Fitting a nanobody to the helices and loops of a hemerythrin-like protein

The site on this target, a hemerythrin-like domain-containing protein from Actinomycetes, poses a problem of mixed chemistry. Its helices set tryptophan and leucine side chains among glutamates and histidines, and its loops add further nonpolar groups and exposed backbone. A binder must cover the greasy parts without stranding polar groups away from water. All structures and binding effects described here are computed, not measured.

Target sequence: MTEGQRIVAWGDELIKLHDGFRRDLAGLRSSRAGAMDLRTHCLTFCDALHAHHEGEDNALFPHLGTEHPELAETLSRLRSEHRVVARLMERIRQLLDHDGTAIGEELDRLATELEAHLDYEEEQLVPILNKMLTLPEEV

Starting nanobody: QVQLVESGGGLVQAGGSLRLSCAASGSLESALVVGWYRQAPGKQRELVAAILMWMGTYYADSVKGRFTLSRDNAKNTVYLQMNSLKPEDTAVYYCNVRSGKSYWGQGTQVTVSS

Structure prediction before any mutation:
Amino acid sequence: MTEGQRIVAWGDELIKLHDGFRRDLAGLRSSRAGAMDLRTHCLTFCDALHAHHEGEDNALFPHLGTEHPELAETLSRLRSEHRVVARLMERIRQLLDHDGTAIGEELDRLATELEAHLDYEEEQLVPILNKMLTLPEEV
Amino acid sequence: QVQLVESGGGLVQAGGSLRLSCAASGSLESALVVGWYRQAPGKQRELVAAILMWMGTYYADSVKGRFTLSRDNAKNTVYLQMNSLKPEDTAVYYCNVRSGKSYWGQGTQVTVSS
């Protein structure tokens, strides 16, 4: 059995990624006409967040569920929260297709749901992800 | 069971480029980590670059800006584009996939002559 060495603290890296989402969403909510291509930035943000959640649902969470069965309810809640966020992002995409009027209210709703989700995920998973640092595993 | 086959290694002069390929026998869709490690003679195996599915791509500091990791899920293949190669990049390069268990290829030799 080969002892792994810590290369990257993946929980701390998750927080950095999440802080990027927090900053990007705050920027979208404070955008003014003429300073920014709101449609392009909203769609880029939504695509990045969707890809992040898909990677969690399809790869990270199944791995965590196998290694940490006690997380089953936590992971189920996180997946449910991903579905709420996805629904809000889909509404934003639809509003952008119709000239983007009134997307501010939906961005505010997304911010509320996303902040709560990210806080909960970080609280529950970061300590565990930081212990995942023993890579590579035995050969 | 996933089998991994690396190719694309060889001898190249410093400053040159190589593209490594790693073909997987199964889907990489649910892989947790896909990446490349290398081991020079007398040294420990070290991470070069990896895709973490929930995070994105990580590069070792020694290769940032010179190496690019990418994947083609339709072909179940991972690529490492290595540019501006240096003699210290000389090593056996191993493909690694973590999907429940960790799977390794047999390795491909990269030799960079000065």

Residues are numbered sequentially along each chain, not by an antibody scheme. Mutations are always in the binder, and each step is compared with the baseline, the best design so far.

Step 1 is Leu32Asp + Leu52Asp + Tyr58Phe. In CDR1, Leu32 rests on target Ala59, Leu60 and His63. In CDR2, Leu52 lies against target Trp10, and Tyr58 against target Val8 and Trp10. The variant is far less likely to bind, by the model, and has no reliable docked position. Burying carboxylates on nonpolar surface is a plausible cause, though the three mutations cannot be separated here.

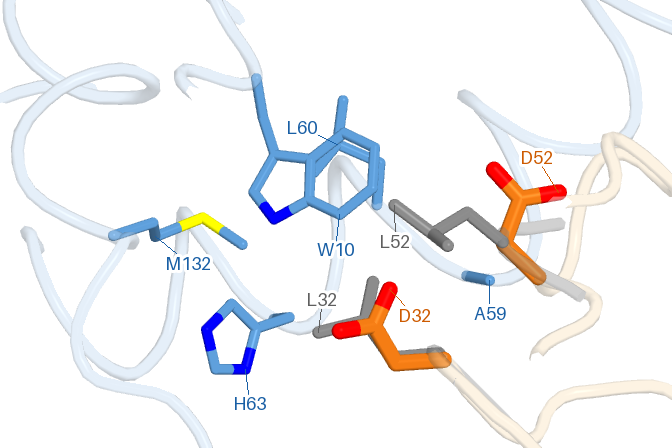
Leu32Asp and Leu52Asp, laid onto the earlier design's pose near target Trp10, Ala59, Leu60 and His63, with old side chains gray, new ones orange and target residues blue. Each close-up shows one of several predicted models, with close polar atoms joined by dashes; the description keeps to bonds found in a majority of the models.

Step 2, Ser102Asn, changes a CDR3 serine that has no lasting contact with the target. The mutation is predicted to be tolerated, with no real gain, and the baseline stays. Asparagine makes no steady contact either, which may explain the indifference, although binder Leu32 and Arg98 now reach target Met132.

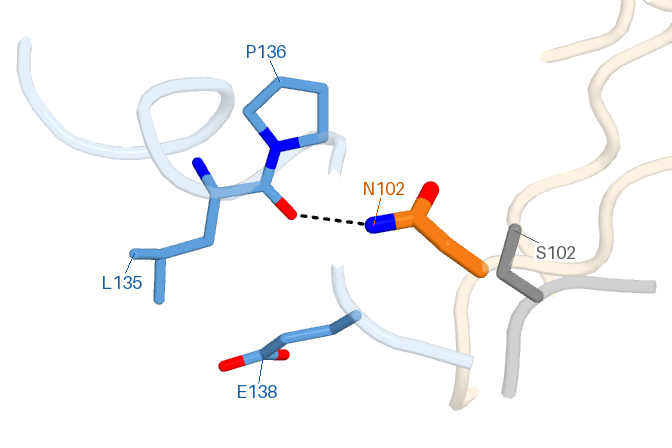
Ser102Asn near target Leu135, Pro136 and Glu138.

Step 3 is Met53Ala, in CDR2, where the methionine lies across target Gly55 and Ala59. This design is predicted to bind more tightly and becomes the baseline. Alanine only grazes the same residues, and binder Gln44 picks up a contact with target Gly4. Glycine and alanine leave a helix surface nearly bare, so a short side chain opposite them may let the loop settle more comfortably.

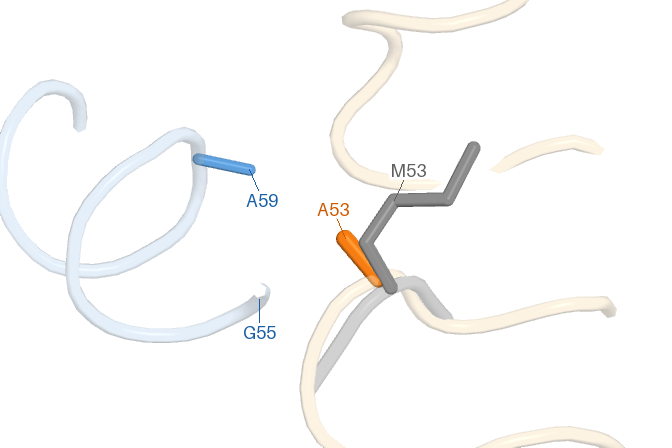
Met53Ala opposite target Gly55 and Ala59.

Step 4 tries Ser102Asn on the new baseline, where Ser102 touches target Pro136. Predicted binding is about the same, and the serine stays. Asparagine brushes target Glu137 and Val139, while binder Trp54 gains target Gly55 and the Gln44 contact disappears. Position 102 seems to be a rim position where either small polar residue will do.

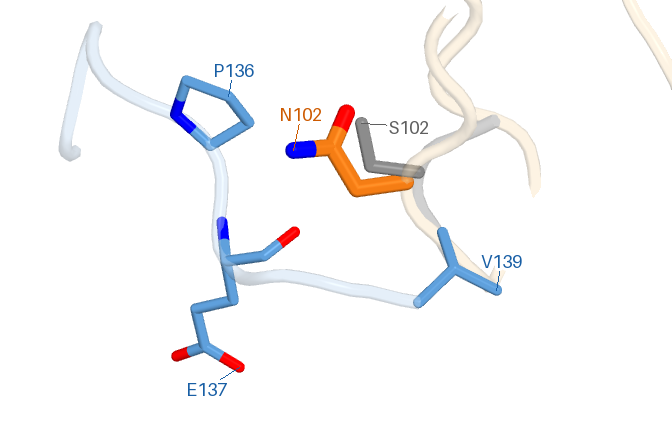
Ser102Asn beside target Pro136, Glu137 and Val139.

Step 5 combines Ser30Asn + Leu32Ser + Ser102Arg. Binder Ser30 skims target Ala59, Leu32 covers target Ala59, Leu60 and His63, and Ser102 meets target Pro136. Together they are expected to hurt badly. Ser32 keeps only target Ala59, Asn30 and Arg102 make glancing contacts, and binder Arg98 moves against target His63. Losing the leucine's nonpolar cover is a likely contributor, but it is not tested alone.

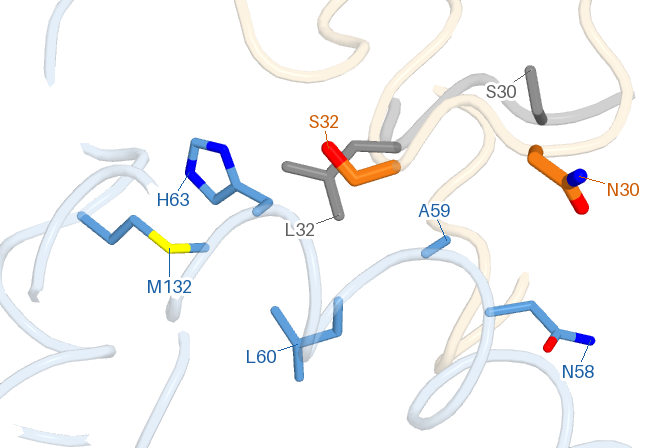
Leu32Ser and Ser30Asn near target Asn58, Ala59, Leu60 and His63.

Step 6 makes Leu52Asp by itself, replacing the leucine that lies on target Trp10. The mutation is predicted to be severely damaging, and the model finds no convincing placement for the binder. Aspartate pays heavily to shed its water, and the face of an indole ring probably offers little in return. This mutation could be enough to account for step 1.

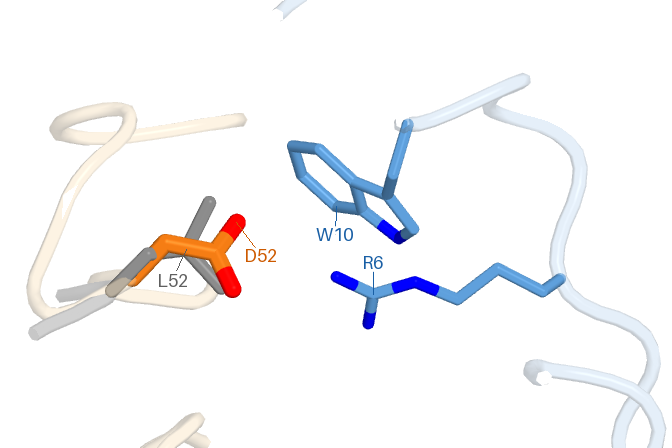
Leu52Asp with target Arg6 and Trp10.

Step 7 is Trp54Leu + Met55Tyr + Tyr58Ile, all in CDR2. Binder Trp54 makes a backbone hydrogen bond to target His52 and leans on target Glu56 and Leu60. Met55 spans target Trp10, Glu13, Leu14 and Leu17, and Tyr58 covers target Val8 and Trp10. The variant is predicted to bind far more weakly. With no dependable pose, there are no new contacts to explain why. All three replacements are largely nonpolar, which suggests that shape matters as well as greasiness.

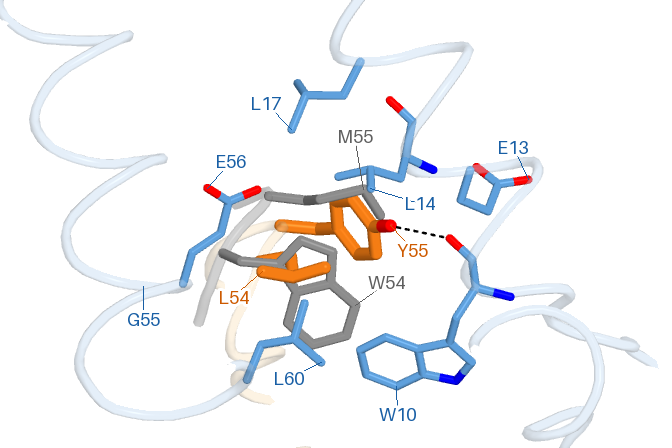
Trp54Leu and Met55Tyr among target Trp10, Glu13, Leu14, Leu17, Glu56 and Leu60.

In step 8, Leu52Gly + Ala53Ile + Tyr58Arg, the mutations take away the leucine on target Trp10, the alanine near target Gly55 and Ala59, and the tyrosine on target Val8 and Trp10. By the model, this design is less likely to bind. The pose shifts: Gly52 hardly reaches the tryptophan, Ile53 presses on target Ala59, and Arg58 forms a salt bridge with target Glu13. Binder Val33 and Ala50 move onto target Trp10 as Leu47 leaves it. The new ion pair apparently cannot make up for the disturbed packing.

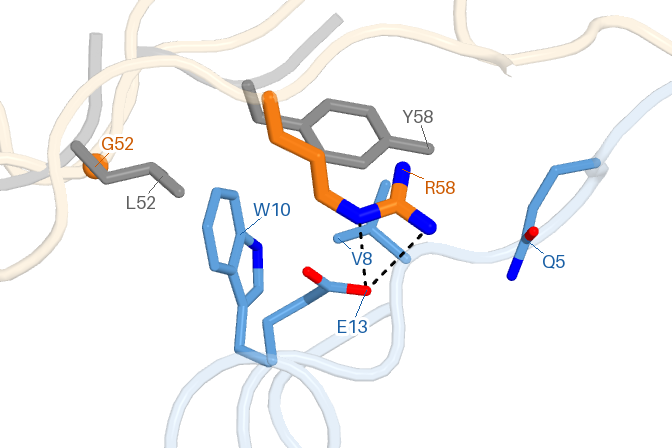
Tyr58Arg and Leu52Gly around target Val8, Trp10 and Glu13.

Step 9, Ala53Thr, again changes the alanine that grazes target Gly55 and Ala59. It is expected to hurt, so alanine stays. Threonine sits more firmly on target Ala59, and binder Trp54 gains target Gly55, yet the extra contact does not pay. As with methionine, anything larger than alanine may hold the loop awkwardly against the helix.

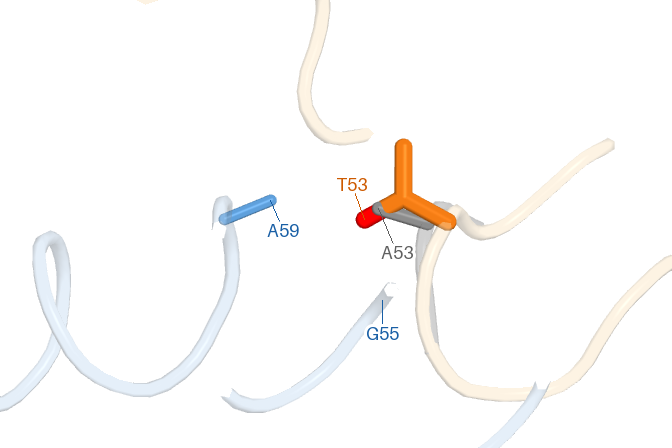
Ala53Thr opposite target Gly55 and Ala59.

Step 10 is Trp54Gly, removing the ring that leans on target Glu56 and Leu60 from the residue whose backbone bonds to target His52. The model predicts that this is tolerated, leaving the baseline in place. Glycine keeps the hydrogen bond, and binder Leu52 takes up contact with target Leu60, though binder Leu32, Leu47 and Met55 each lose some packing. The backbone seems to matter more here than the large side chain.

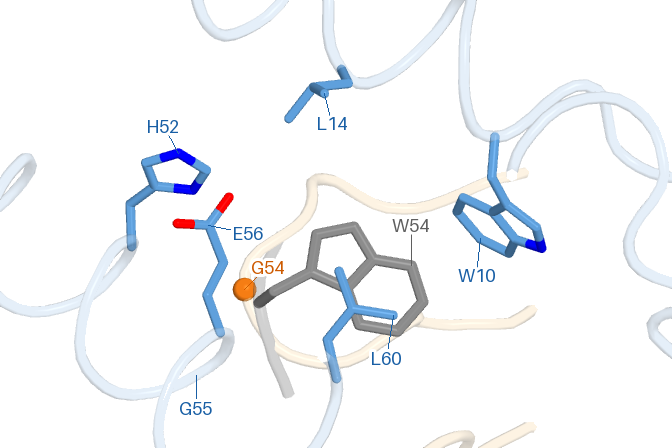
Trp54Gly near target His52, Gly55, Glu56 and Leu60.

Step 11 is Met55Arg + Asn96Thr + Arg98Gly. Binder Met55 touches target Trp10, Glu13, Leu14 and Leu17. In CDR3, Asn96 has no steady partner, while Arg98 hydrogen-bonds to the backbone of target Leu133 and Thr134. The combination is predicted to be very damaging. Arg55 pairs with target Glu13 but abandons the tryptophan and leucines, and neither Thr96 nor Gly98 holds the target. Again a salt bridge appears to be poor compensation for nonpolar packing, though the CDR3 mutations may share the blame.

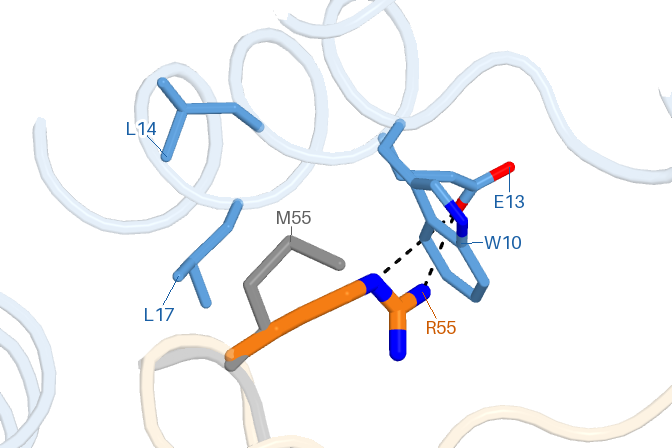
Met55Arg beside target Trp10, Glu13, Leu14 and Leu17.

Step 12, Arg98Lys, keeps the charge but replaces the group that bonds to the backbone of target Leu133 and Thr134. The design is about as likely to bind as before, by the model, and is not carried forward. Lysine loses those bonds and merely brushes target His63. They are probably worth little, since water can satisfy exposed backbone nearly as well.

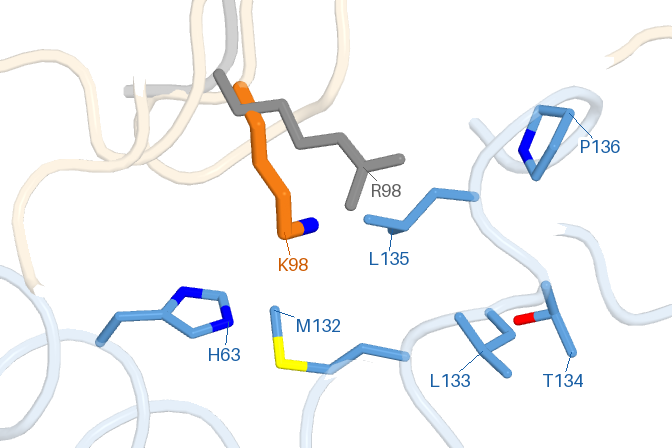
Arg98Lys near target His63, Leu133 and Thr134.

Step 13 is Ala50Leu, at a CDR2 position with no steady target contact. The mutation is predicted to be advantageous and joins Ala53 in the baseline. Leucine reaches target Trp10, alongside binder Leu52 and Tyr58, and probably fills space that alanine leaves open beside the ring. The Gln44 contact with target Gly4 is lost, so it is unlikely to be important.

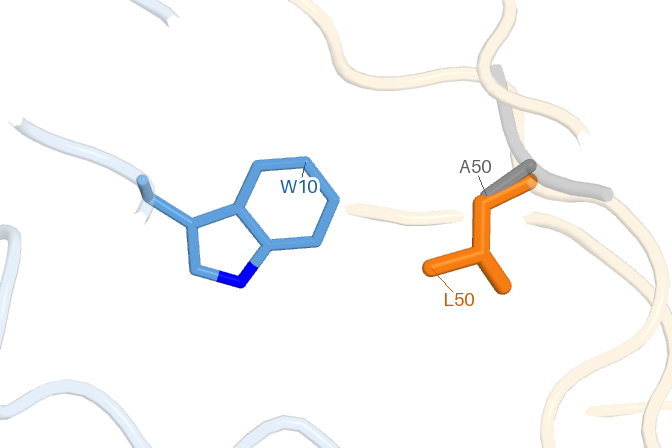
Ala50Leu next to target Trp10.

Step 14, Leu32Glu, alters only the leucine on target Ala59, Leu60 and His63. Binding is predicted to be much weaker, and no trustworthy pose emerges. A carboxylate is presumably too costly to bury on this patch, even near a histidine. That reading also fits the earlier variants with aspartate or serine here.

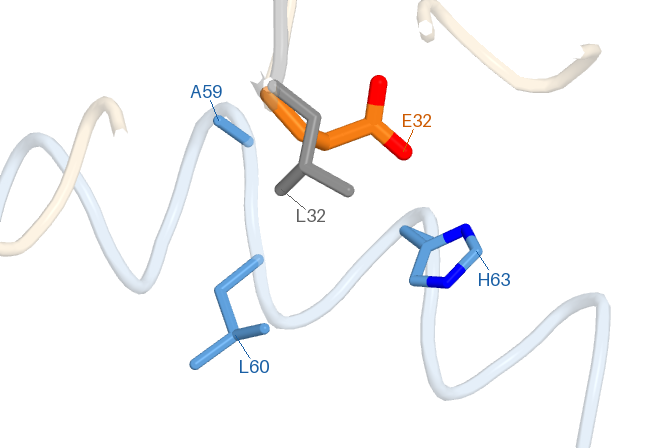
Leu32Glu facing target Ala59, Leu60 and His63.

Step 15 is Glu29Ser, at a CDR1 residue that makes no persistent contact. It is expected neither to help nor to hurt, and glutamate stays. Serine also remains clear of the target, likely facing solvent. Binder Arg98 gains a bond to the backbone of target Thr134 and a contact with target Pro136, without evident benefit.

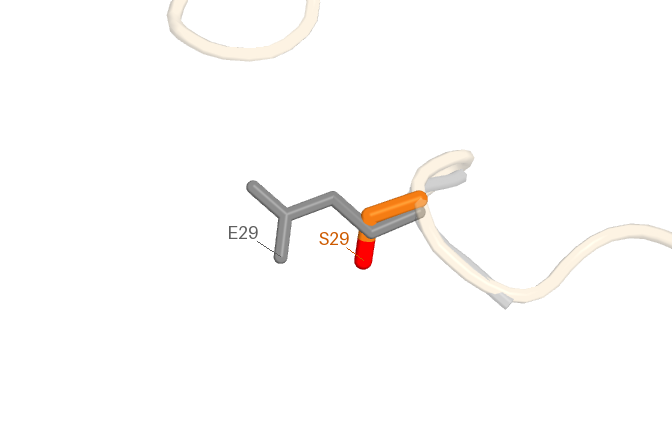
Glu29Ser, with no target residue close enough to be drawn.

Step 16, Arg98Gln, removes the charge from an arginine that in this baseline only skims target His63, Leu133 and Pro136. The mutation is predicted to be tolerated but brings no advance, so arginine is kept. Glutamine settles against target Pro136. Taken with the lysine result, this suggests that position 98 needs neither a guanidinium group nor a positive charge.

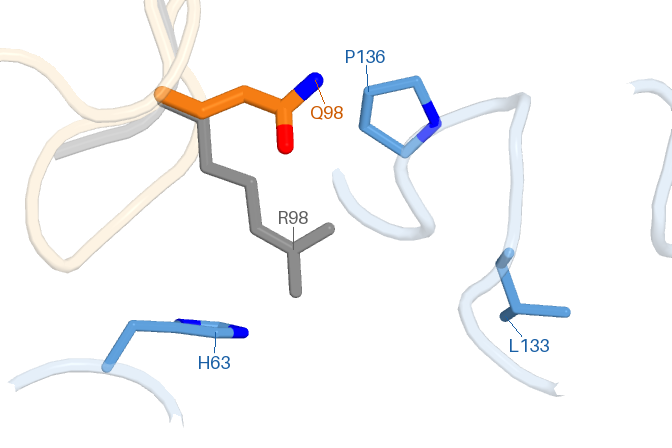
Arg98Gln near target His63, Leu133 and Pro136.

Step 17 is Leu52Trp + Ala53Asn + Trp54Leu. These binder residues respectively lie on target Trp10, graze target Gly55 and Ala59, and bond to target His52 while touching Glu56 and Leu60. The variant is much less likely to bind, by the model. Trp52 reaches target Trp10 and Glu13, and Asn53 still only grazes the helix. Leu54 moves to target Ala51 and Gly55 without the backbone bond, and binder Met55 loses target Trp10. Added bulk may be pushing the loop out of place, but no single mutation can be blamed.

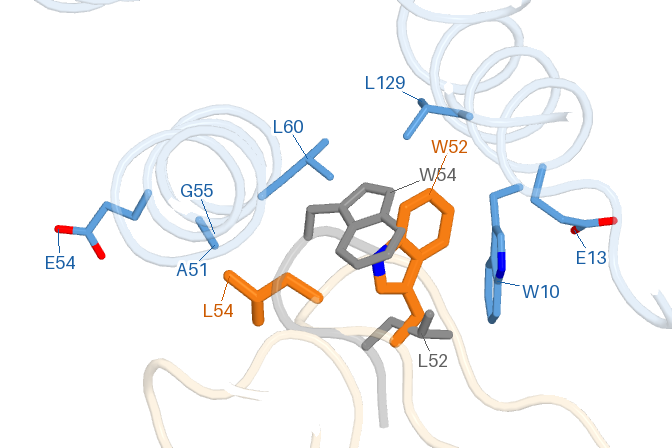
Trp54Leu and Leu52Trp among target Trp10, Glu13, Ala51, Gly55 and Leu60.

Step 18 is Trp54Gly + Met55Val + Ser102Asn. Binder Trp54 bonds to target His52 and touches Glu56 and Leu60, Met55 now contacts target Trp10 and Glu13, and Ser102 meets target Pro136. The combination is expected to help and becomes the baseline. Gly54 retains the backbone bond, Val55 adds target Leu14, and Asn102 stays on target Pro136. The pose shifts, bringing binder Leu32 and Leu52 onto target Met132 and binder Val33 onto target Thr134, while Leu32 leaves target Ala59. A slimmer CDR2 may allow a closer fit. Gly54 and Asn102 are each neutral on earlier baselines, but valine is never tested alone, so the credit belongs to the set.

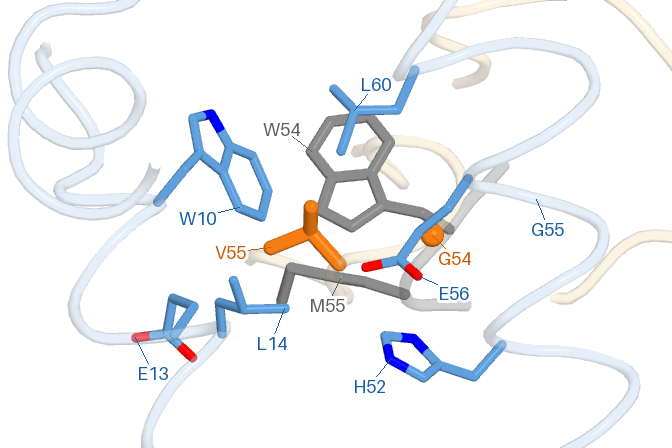
Trp54Gly and Met55Val near target Trp10, Glu13, Leu14, His52 and Leu60.

The best design overall carries Ala50Leu + Met53Ala + Trp54Gly + Met55Val + Ser102Asn. It is predicted to bind far more tightly than the starting nanobody, and its interface is modelled with confidence.

Final nanobody: QVQLVESGGGLVQAGGSLRLSCAASGSLESALVVGWYRQAPGKQRELVALILAGVGTYYADSVKGRFTLSRDNAKNTVYLQMNSLKPEDTAVYYCNVRSGKNYWGQGTQVTVSS

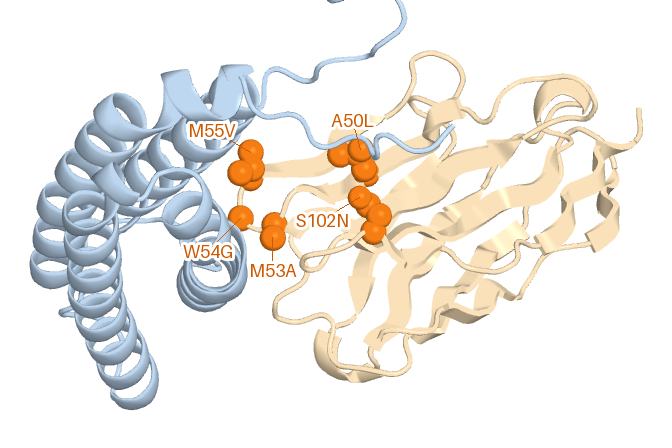
The final complex, with the target pale blue, the binder pale orange and the side chains that differ from the start as orange spheres.

The predictions favor a binder that surrounds target Trp10 with nonpolar side chains: leucines at 50 and 52, valine at 55 and tyrosine at 58, although the last two are never varied alone. They also favor leucine at binder position 32, covering target Leu60, His63 and Met132. Against the helix bearing target Gly55, binder position 53 does best as alanine, and position 54 can be as small as glycine while keeping its backbone bond to target His52. Binder Tyr37 and Trp104 rest on target Pro136 but are untested, and positions 29, 98 and 102 accept the polar alternatives tried singly.

What the predictions disfavor most clearly is an acidic side chain at binder position 32 or 52, followed by extra bulk at 53. Variants that trade nonpolar packing for a salt bridge to target Glu13 also fare poorly in the model. This target appears to reward a close, greasy fit around its tryptophan and small residues where the binder meets its helix.